# Reading a minibinder's interface with Spo0A, one substitution at a time

The starting design is a helical minibinder of 67 residues, modeled against the C-terminal domain of the sporulation initiation factor Spo0A from *Eubacterium pyruvativorans*.

Target sequence: MNGYWRKSRELSKEEETMLQLRTERLLLRLGIPMNLNGFKYLCRCCVHTVLDPTILQRITKTVYPIVADEFNVTVGSVEIAIRRAIDAAWNEQAGIFRQRYTDLSLGHCWKKPKNTEFISVVAWRLRYELPGRTEYGDILPGMMAADTSRSYRQEL

Starting binder sequence: ESLRERIKELFEEDRERFEKEGLSEAEFADAFFKEVRKELAKSGEDEDGKDFSFAELFVLIHEFLNE

Predicted starting complex, target first:
């Protein structure tokens, strides 16, 4: 619990609410069904991960119990509901999840993600979102695709 | 000699260059992630990404940024 982010991330209630809303909008843009319990569990898992990325090392023993307590459900219910929500988005016919998720992972992830992997990709974007850009997966036109992505590929 | 040590050396070199270019922490984190991933893919024998998951790289880079 000694990270740079932890010391500088004591968020006001207002700031945490804004992070929650940004997380919800990103999950919606990825196609996670809002009517599934996994949507709200994912949102809470992602928010906790933004505030402390080290939980990614043991998500079942760290964040799942916290989220389960927040909703008065079991850890197993949190895990299963999240998996089902990701599966539903992955299987969506238009392929929006696959495209946007691959882009958010900076091309690192191209297979259907396990729970921890999906949470990590979403939390990374939320934690390192550039100022002045849009909050959802369409940040590519002005921020990711033009400036960072193109330069990075030329070097590599 | 570990893979972690190789990535740390790369981090220190890139940090100096990116700071001269005026990149934000977020811009540096994204650019560095892409560079590490590509470097590991060239060095690794397994194309299925068993070298490092996104979650593992996130934690590792987070640790470096907080040193």

The binder meets the target mainly through its second and third helices. From helix 2, Ala26, Ala29, Asp30, Phe33 and Arg37 run along a target surface that includes Tyr128, Trp124, Leu106 and His108. From helix 3, Phe54 and Phe58 lie against the target helix carrying Ser120 and Trp124, while Val59 and His62 reach toward the target's Pro53 to Gln57 stretch.

All structures here are computed, and every statement about binding is a prediction drawn from a modeled interface, with nothing measured. Each step makes one substitution in the running best, which at first is the starting design.

## 1. What does V59A do on helix 3?

V59A is predicted to bind worse. The binder's Val59 rests against the target's Leu56 and Gln57, whereas the shorter alanine reaches only Gln57. Losing that nonpolar contact with Leu56 is the likely cost, and the valine stays.

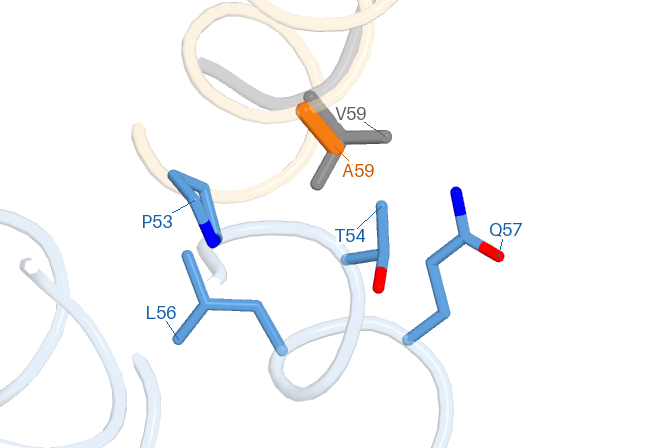
V59A near the target's Leu56 and Gln57, with the old side chain in gray, the new one in orange and target residues in blue. Each close-up shows one of several predicted models, with close polar atoms joined by dashes; the description keeps to bonds found in a majority of the models.

## 2. How does N66Q play out near the binder's C terminus?

N66Q leaves predicted binding about the same. Asn66 has no consistent contact with the target, and the longer glutamine only grazes the target's Arg127. The extra reach seems to buy little, so the running best is unchanged.

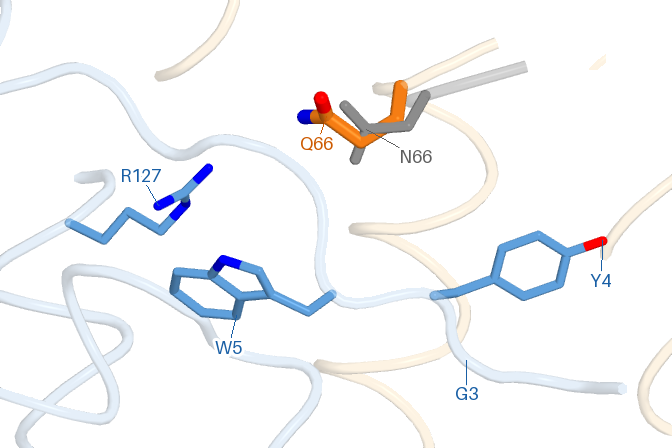
N66Q with the target's Tyr4, Trp5 and Arg127.

## 3. What happens when F32Y adds a hydroxyl to helix 2?

The F32Y variant is predicted to bind more weakly and is dropped. Neither ring makes lasting contact with the target, yet the binder settles differently and its Phe33 loses the target's Leu106. The hydroxyl may disturb the binder's own packing, though the contacts cannot establish that.

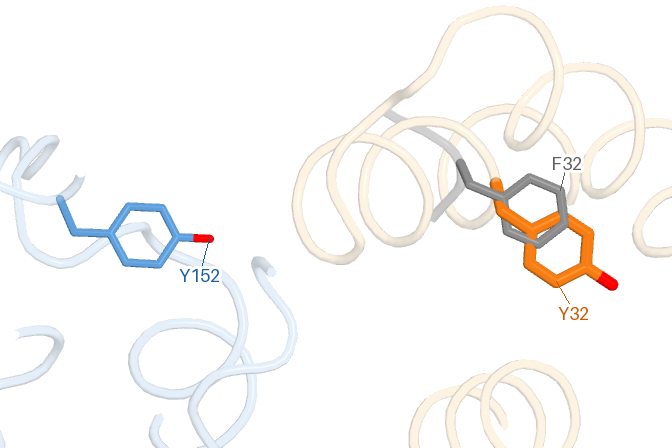
F32Y with the target's Tyr152.

## 4. What does F54Y do at the start of helix 3?

F54Y is predicted to impair binding. The binder's Phe54 nestles among the target's Ser105, His108, Cys109, Ser120, Val121 and Trp124, and its backbone hydrogen-bonds to Glu117. With tyrosine, the binder moves and gives up His108, Cys109 and that hydrogen bond. The pocket appears closely fitted to phenylalanine, which is retained.

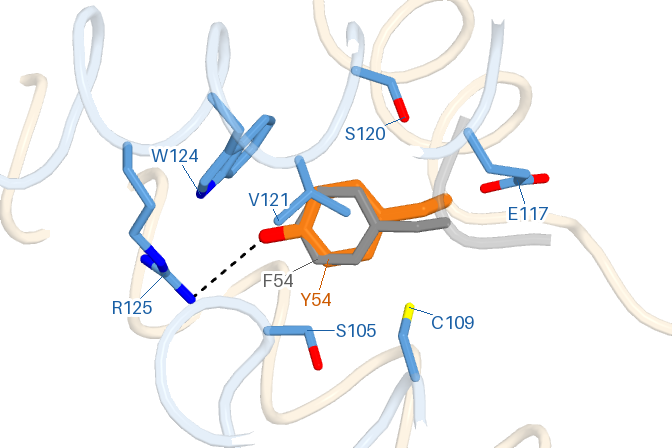
F54Y among the target's Ser105, Cys109, Glu117, Ser120, Val121 and Trp124.

## 5. How does a branched side chain fare in N66V?

Predicted binding is essentially unchanged by N66V. Valine finds the target's Arg6, where asparagine had no regular partner, but the binder's His62 loses its hydrogen bond to the target's Arg127. These changes may offset each other, or both may be minor. Asn66 remains.

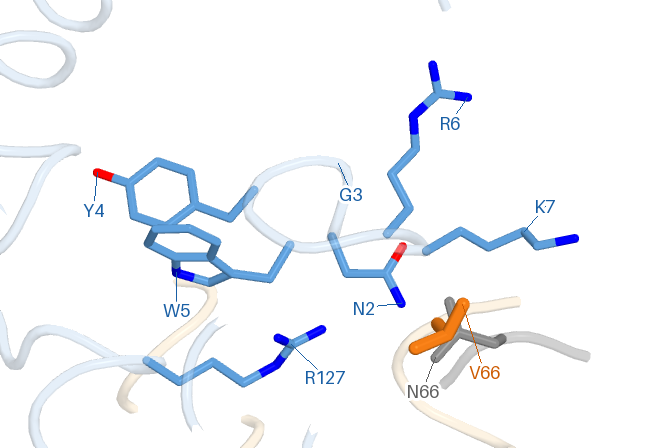
N66V beside the target's Trp5, Arg6, Lys7 and Arg127.

## 6. What follows when F32L removes the ring?

F32L is predicted to bind about as well as the running best and is not adopted. Like phenylalanine, leucine stays clear of the target, although the binder repositions. Together with F32Y, this suggests that position 32 prefers a purely nonpolar side chain but does not need a ring.

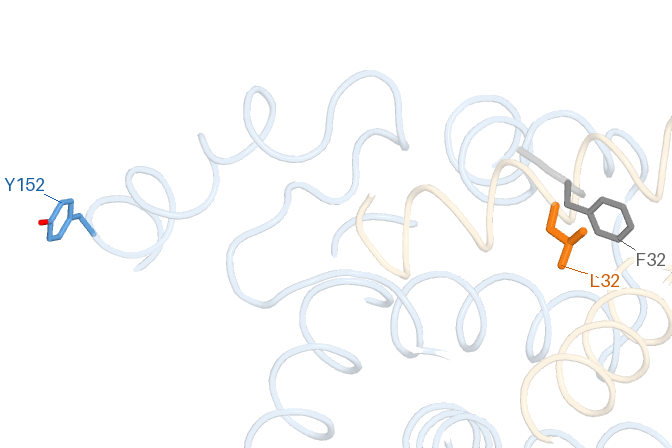
F32L with the target's Tyr152.

## 7. What does K38A do to predicted binding?

K38A makes no appreciable difference to the prediction, so Lys38 stays. Neither residue at this helix 2 position engages the target. The binder's neighboring Arg37 stops leaning on the target's Gly107, but that also happens in the neutral N66V and F32L variants, so this particular contact seems to count for little.

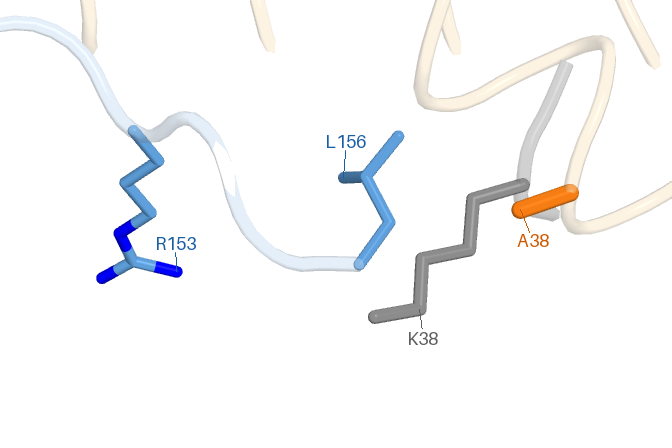
K38A with the target's Arg153 and Leu156.

## 8. How does the pocket receive F54M?

With F54M, the design is predicted to bind far worse. No reliable bound arrangement emerges, so there are no new contacts to compare. Methionine is hydrophobic but flexible, and it plausibly cannot replace a rigid, flat ring between the target's His108, Val121 and Trp124. Phe54 is kept.

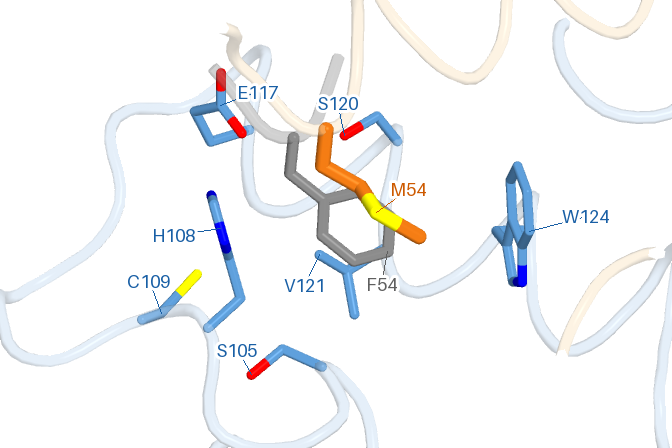
F54M with the target's His108, Cys109, Val121 and Trp124.

## 9. What does the added bulk of A26W do?

A26W is predicted to bind worse and goes no further. Ala26, early in helix 2, sits against the target's Tyr128 and Leu130. Tryptophan keeps Tyr128 but trades Leu130 for Glu129, and the binder's Phe52 loses its backbone hydrogen bond to the target's His108. The large ring probably nudges the whole binder out of its seat.

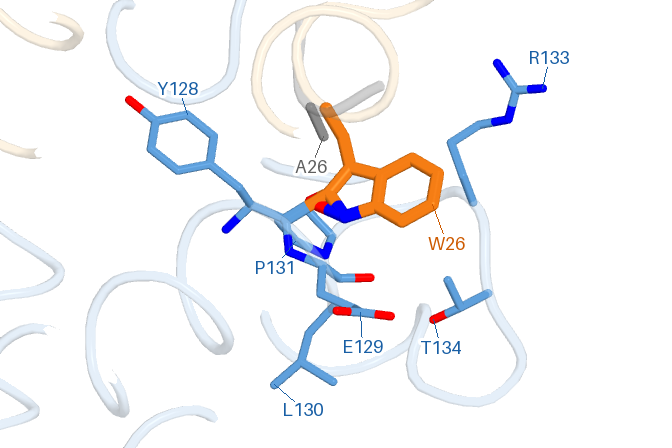
A26W near the target's Tyr128, Glu129 and Leu130, with the old binder overlaid on the new pose.

## 10. What comes of removing a side chain with E25G?

The models predict weaker binding for E25G, so Glu25 remains. The glutamate only skims the target's Tyr4 and Tyr128, and glycine, in a repositioned binder, only skims Trp124, Tyr128 and Met143. Such faint contacts explain little. One possibility is that flexible glycine loosens the beginning of helix 2.

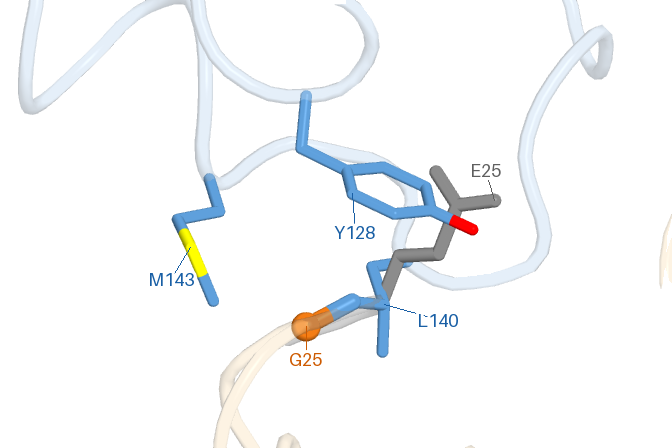
E25G near the target's Tyr128, Leu140 and Met143, with the old binder overlaid on the new pose.

## 11. What happens when D30Y swaps a charge for a ring?

D30Y is predicted to improve binding and becomes the running best. The binder's Asp30 touches the target's Leu106, hydrogen-bonds to Trp124 and forms a salt bridge with Arg125. Tyrosine gives up both polar interactions and lies across Leu106, Trp124, Tyr128 and Leu130.

As the binder adjusts, its Glu25 meets the target's Tyr128 and its Arg37 gains a hydrogen bond to His108. This largely nonpolar patch may suit an uncharged residue, since a salt bridge does not always repay the cost of stripping water from a carboxylate.

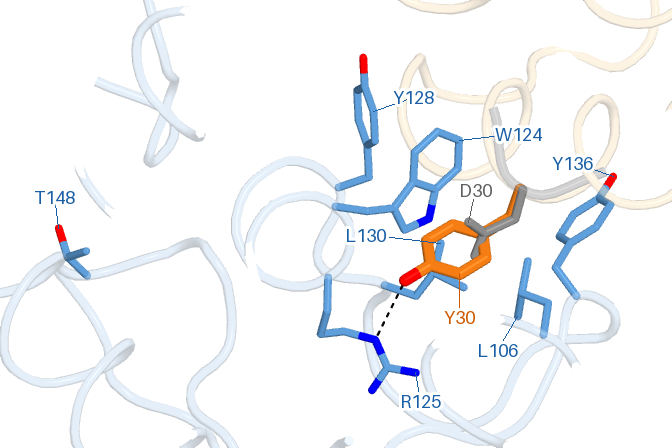
D30Y among the target's Leu106, Trp124, Arg125, Tyr128 and Leu130.

## 12. How does F33G affect the middle of helix 2?

F33G is predicted to bind far more weakly than the running best and is discarded. The binder's Phe33 covers the target's Leu106, His108 and Trp124, while glycine hardly reaches even Leu106. The binder's Arg37 and Phe52 also lose their hydrogen bonds to His108, and Phe54 loses the target's Cys109. The ring seems to brace this whole region, and glycine may weaken the helix too.

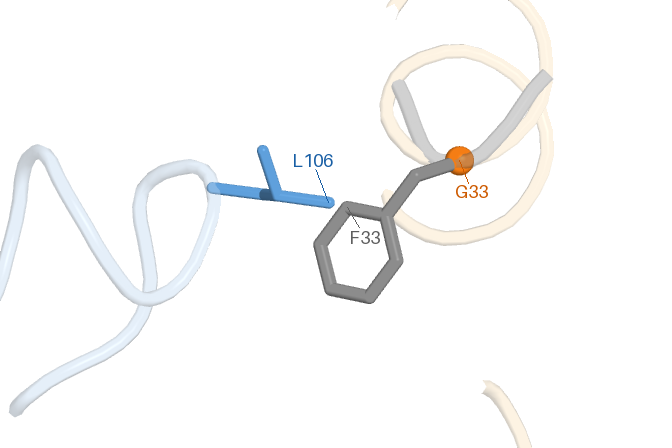
F33G beside the target's Leu106, with the old binder overlaid on the new pose.

## 13. How does the small amide of Y30N compare?

Y30N is predicted to bind more tightly and takes over as the running best. Asparagine gives up the tyrosine's broad coverage but keeps the target's Leu130, and it hydrogen-bonds to Trp124 and the backbone of Tyr128.

Ring size, then, is unlikely to be what position 30 needs. Both uncharged residues are favored over aspartate, and the amide may do best because it can both accept and donate hydrogen bonds, whereas a carboxylate only accepts them.

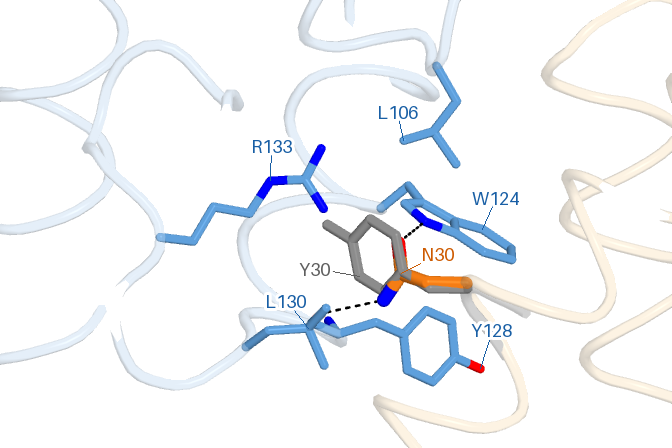
Y30N among the target's Leu106, Trp124, Tyr128 and Leu130, with the old binder overlaid on the new pose.

## 14. What does A29R do one position away?

A29R is predicted to impair binding severely, and Ala29 stays. The alanine tucks against the target's Trp124 and Tyr128, while arginine holds only Tyr128 and the binder is displaced. The binder's Asn30 picks up Leu106 but loses its bond to the Tyr128 backbone, and Glu25 and Phe33 part from the target's Tyr128 and His108, respectively. A long, charged side chain probably has no room here.

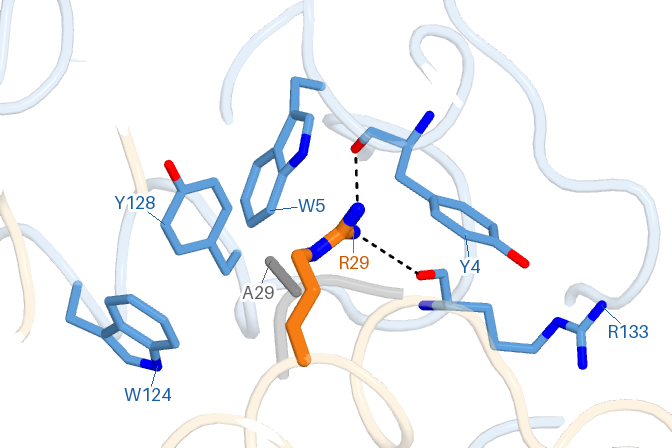
A29R with the target's Tyr4, Trp5, Trp124 and Tyr128.

## 15. What does N66Q do alongside Asn30?

Once again, N66Q has no clear effect on predicted binding and is left out. Asn66 now brushes the target's Lys7, Ser8 and Arg127, and glutamine brushes Asn2 and Arg127. Neither takes a firm hold, as expected at the fringe of an interface.

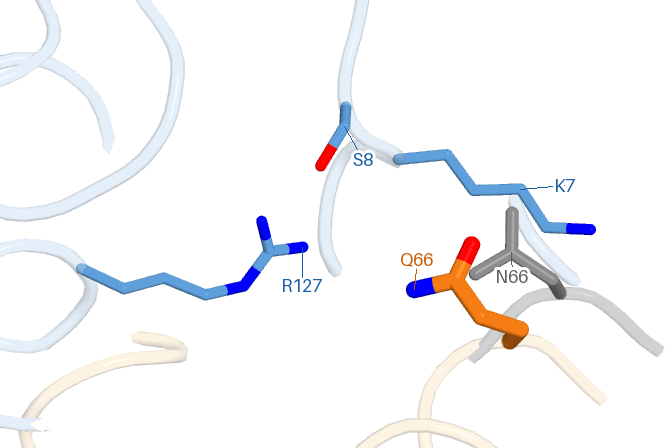
N66Q near the target's Lys7, Ser8 and Arg127.

## 16. How does an aromatic ring fare in R37F?

The R37F design is predicted to bind worse, so the arginine is kept. The binder's Arg37 lies along the target's Gly107 and His108 and hydrogen-bonds to the Gly107 backbone. Phenylalanine touches only His108, and the binder sits differently. This target loop likely favors a hydrogen-bond donor, which phenylalanine's side chain lacks.

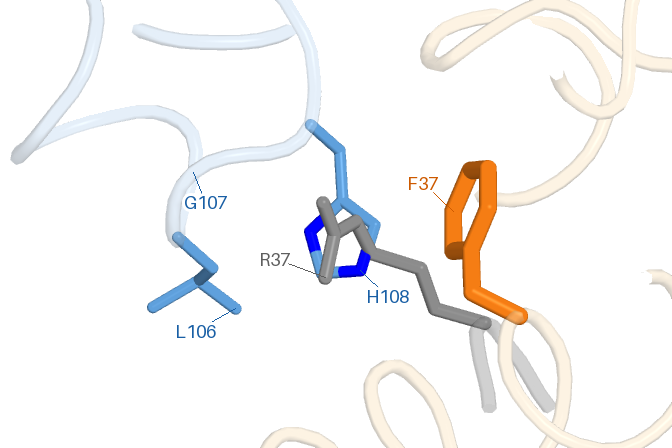
R37F beside the target's Leu106, Gly107 and His108.

## 17. What does R15L change on helix 1?

Predicted binding holds level with R15L, which is not carried forward. In the running best, the binder's Arg15 leans on the target's Trp5. Leucine keeps that contact and adds Met1, suggesting that extra nonpolar contact at the target's N terminus earns little.

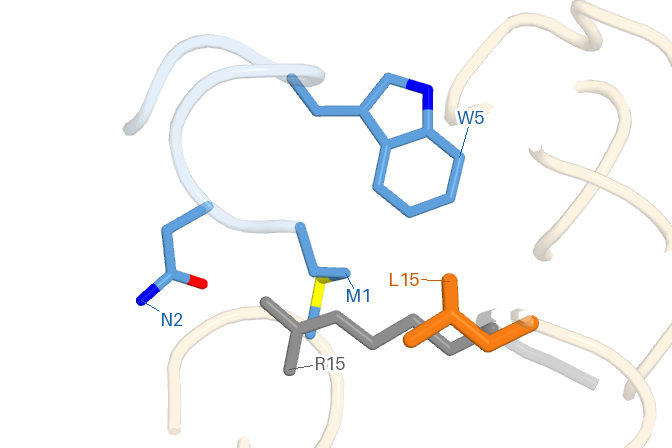
R15L with the target's Met1, Asn2 and Trp5.

## 18. How does the pocket receive F54L?

F54L is predicted to bind much worse and is set aside. Of all the target residues around the binder's Phe54, leucine retains only Val121. The backbone hydrogen bond from position 54 to the target's Glu117 disappears, along with those from the binder's Ala55 to Glu117 and Phe52 to His108. As with tyrosine and methionine, the likely problem is shape: the phenyl ring appears to fill the pocket and align the nearby backbone.

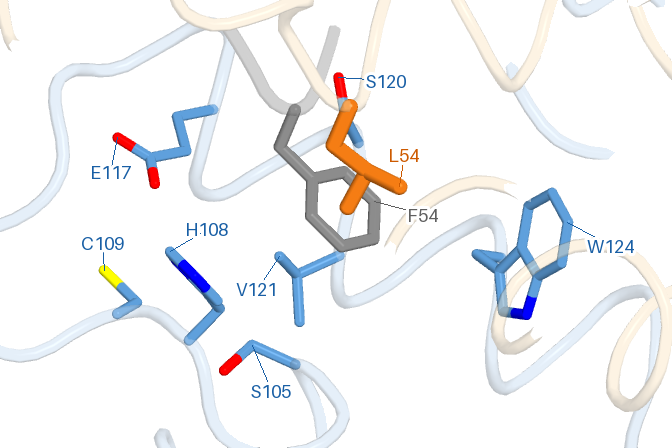
F54L among the target's Ser105, His108, Glu117, Val121 and Trp124.

## What does this target want from a binder?

The overall best is the design from step 13, which is predicted to bind far better than the start. It differs only by D30N, reached by way of tyrosine.

Final binder sequence: ESLRERIKELFEEDRERFEKEGLSEAEFANAFFKEVRKELAKSGEDEDGKDFSFAELFVLIHEFLNE

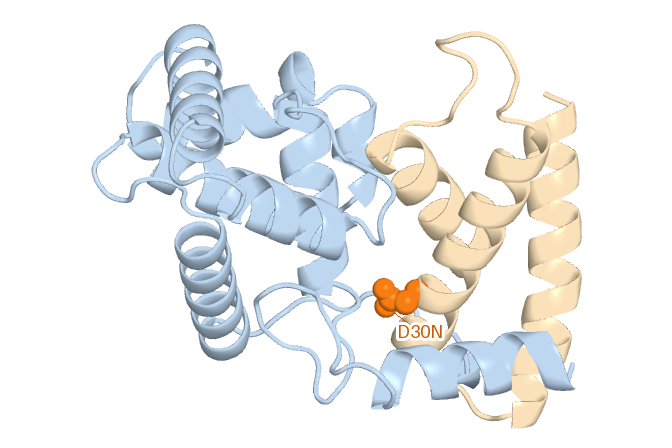
The final complex, with the target in pale blue, the binder in pale orange and the changed side chain, Asn30, as orange spheres.

The predictions favor a hydrophobic core around the target's Trp124 and His108, carried by the binder's Phe33 and Phe54. Position 33 appears to need bulk, and position 54 prefers phenylalanine to every alternative tried. Val59 adds useful contact with the target's Leu56. The binder's Phe58 also makes extensive contact, though no step tests it.

Around that core, the models favor an uncharged residue at binder position 30, ideally an amide that bonds to the target's Trp124 and the Tyr128 backbone. They also favor arginine at 37, where it can donate a hydrogen bond to the target's Gly107 backbone, and small side chains at 26 and 29, where helix 2 runs close to Tyr128.

They argue against crowding those two alanines, placing glycine at 25 or 33, and adding a hydroxyl to Phe32 or Phe54. Binder positions 15, 38 and 66 tolerate the substitutions tried, with no predicted gain.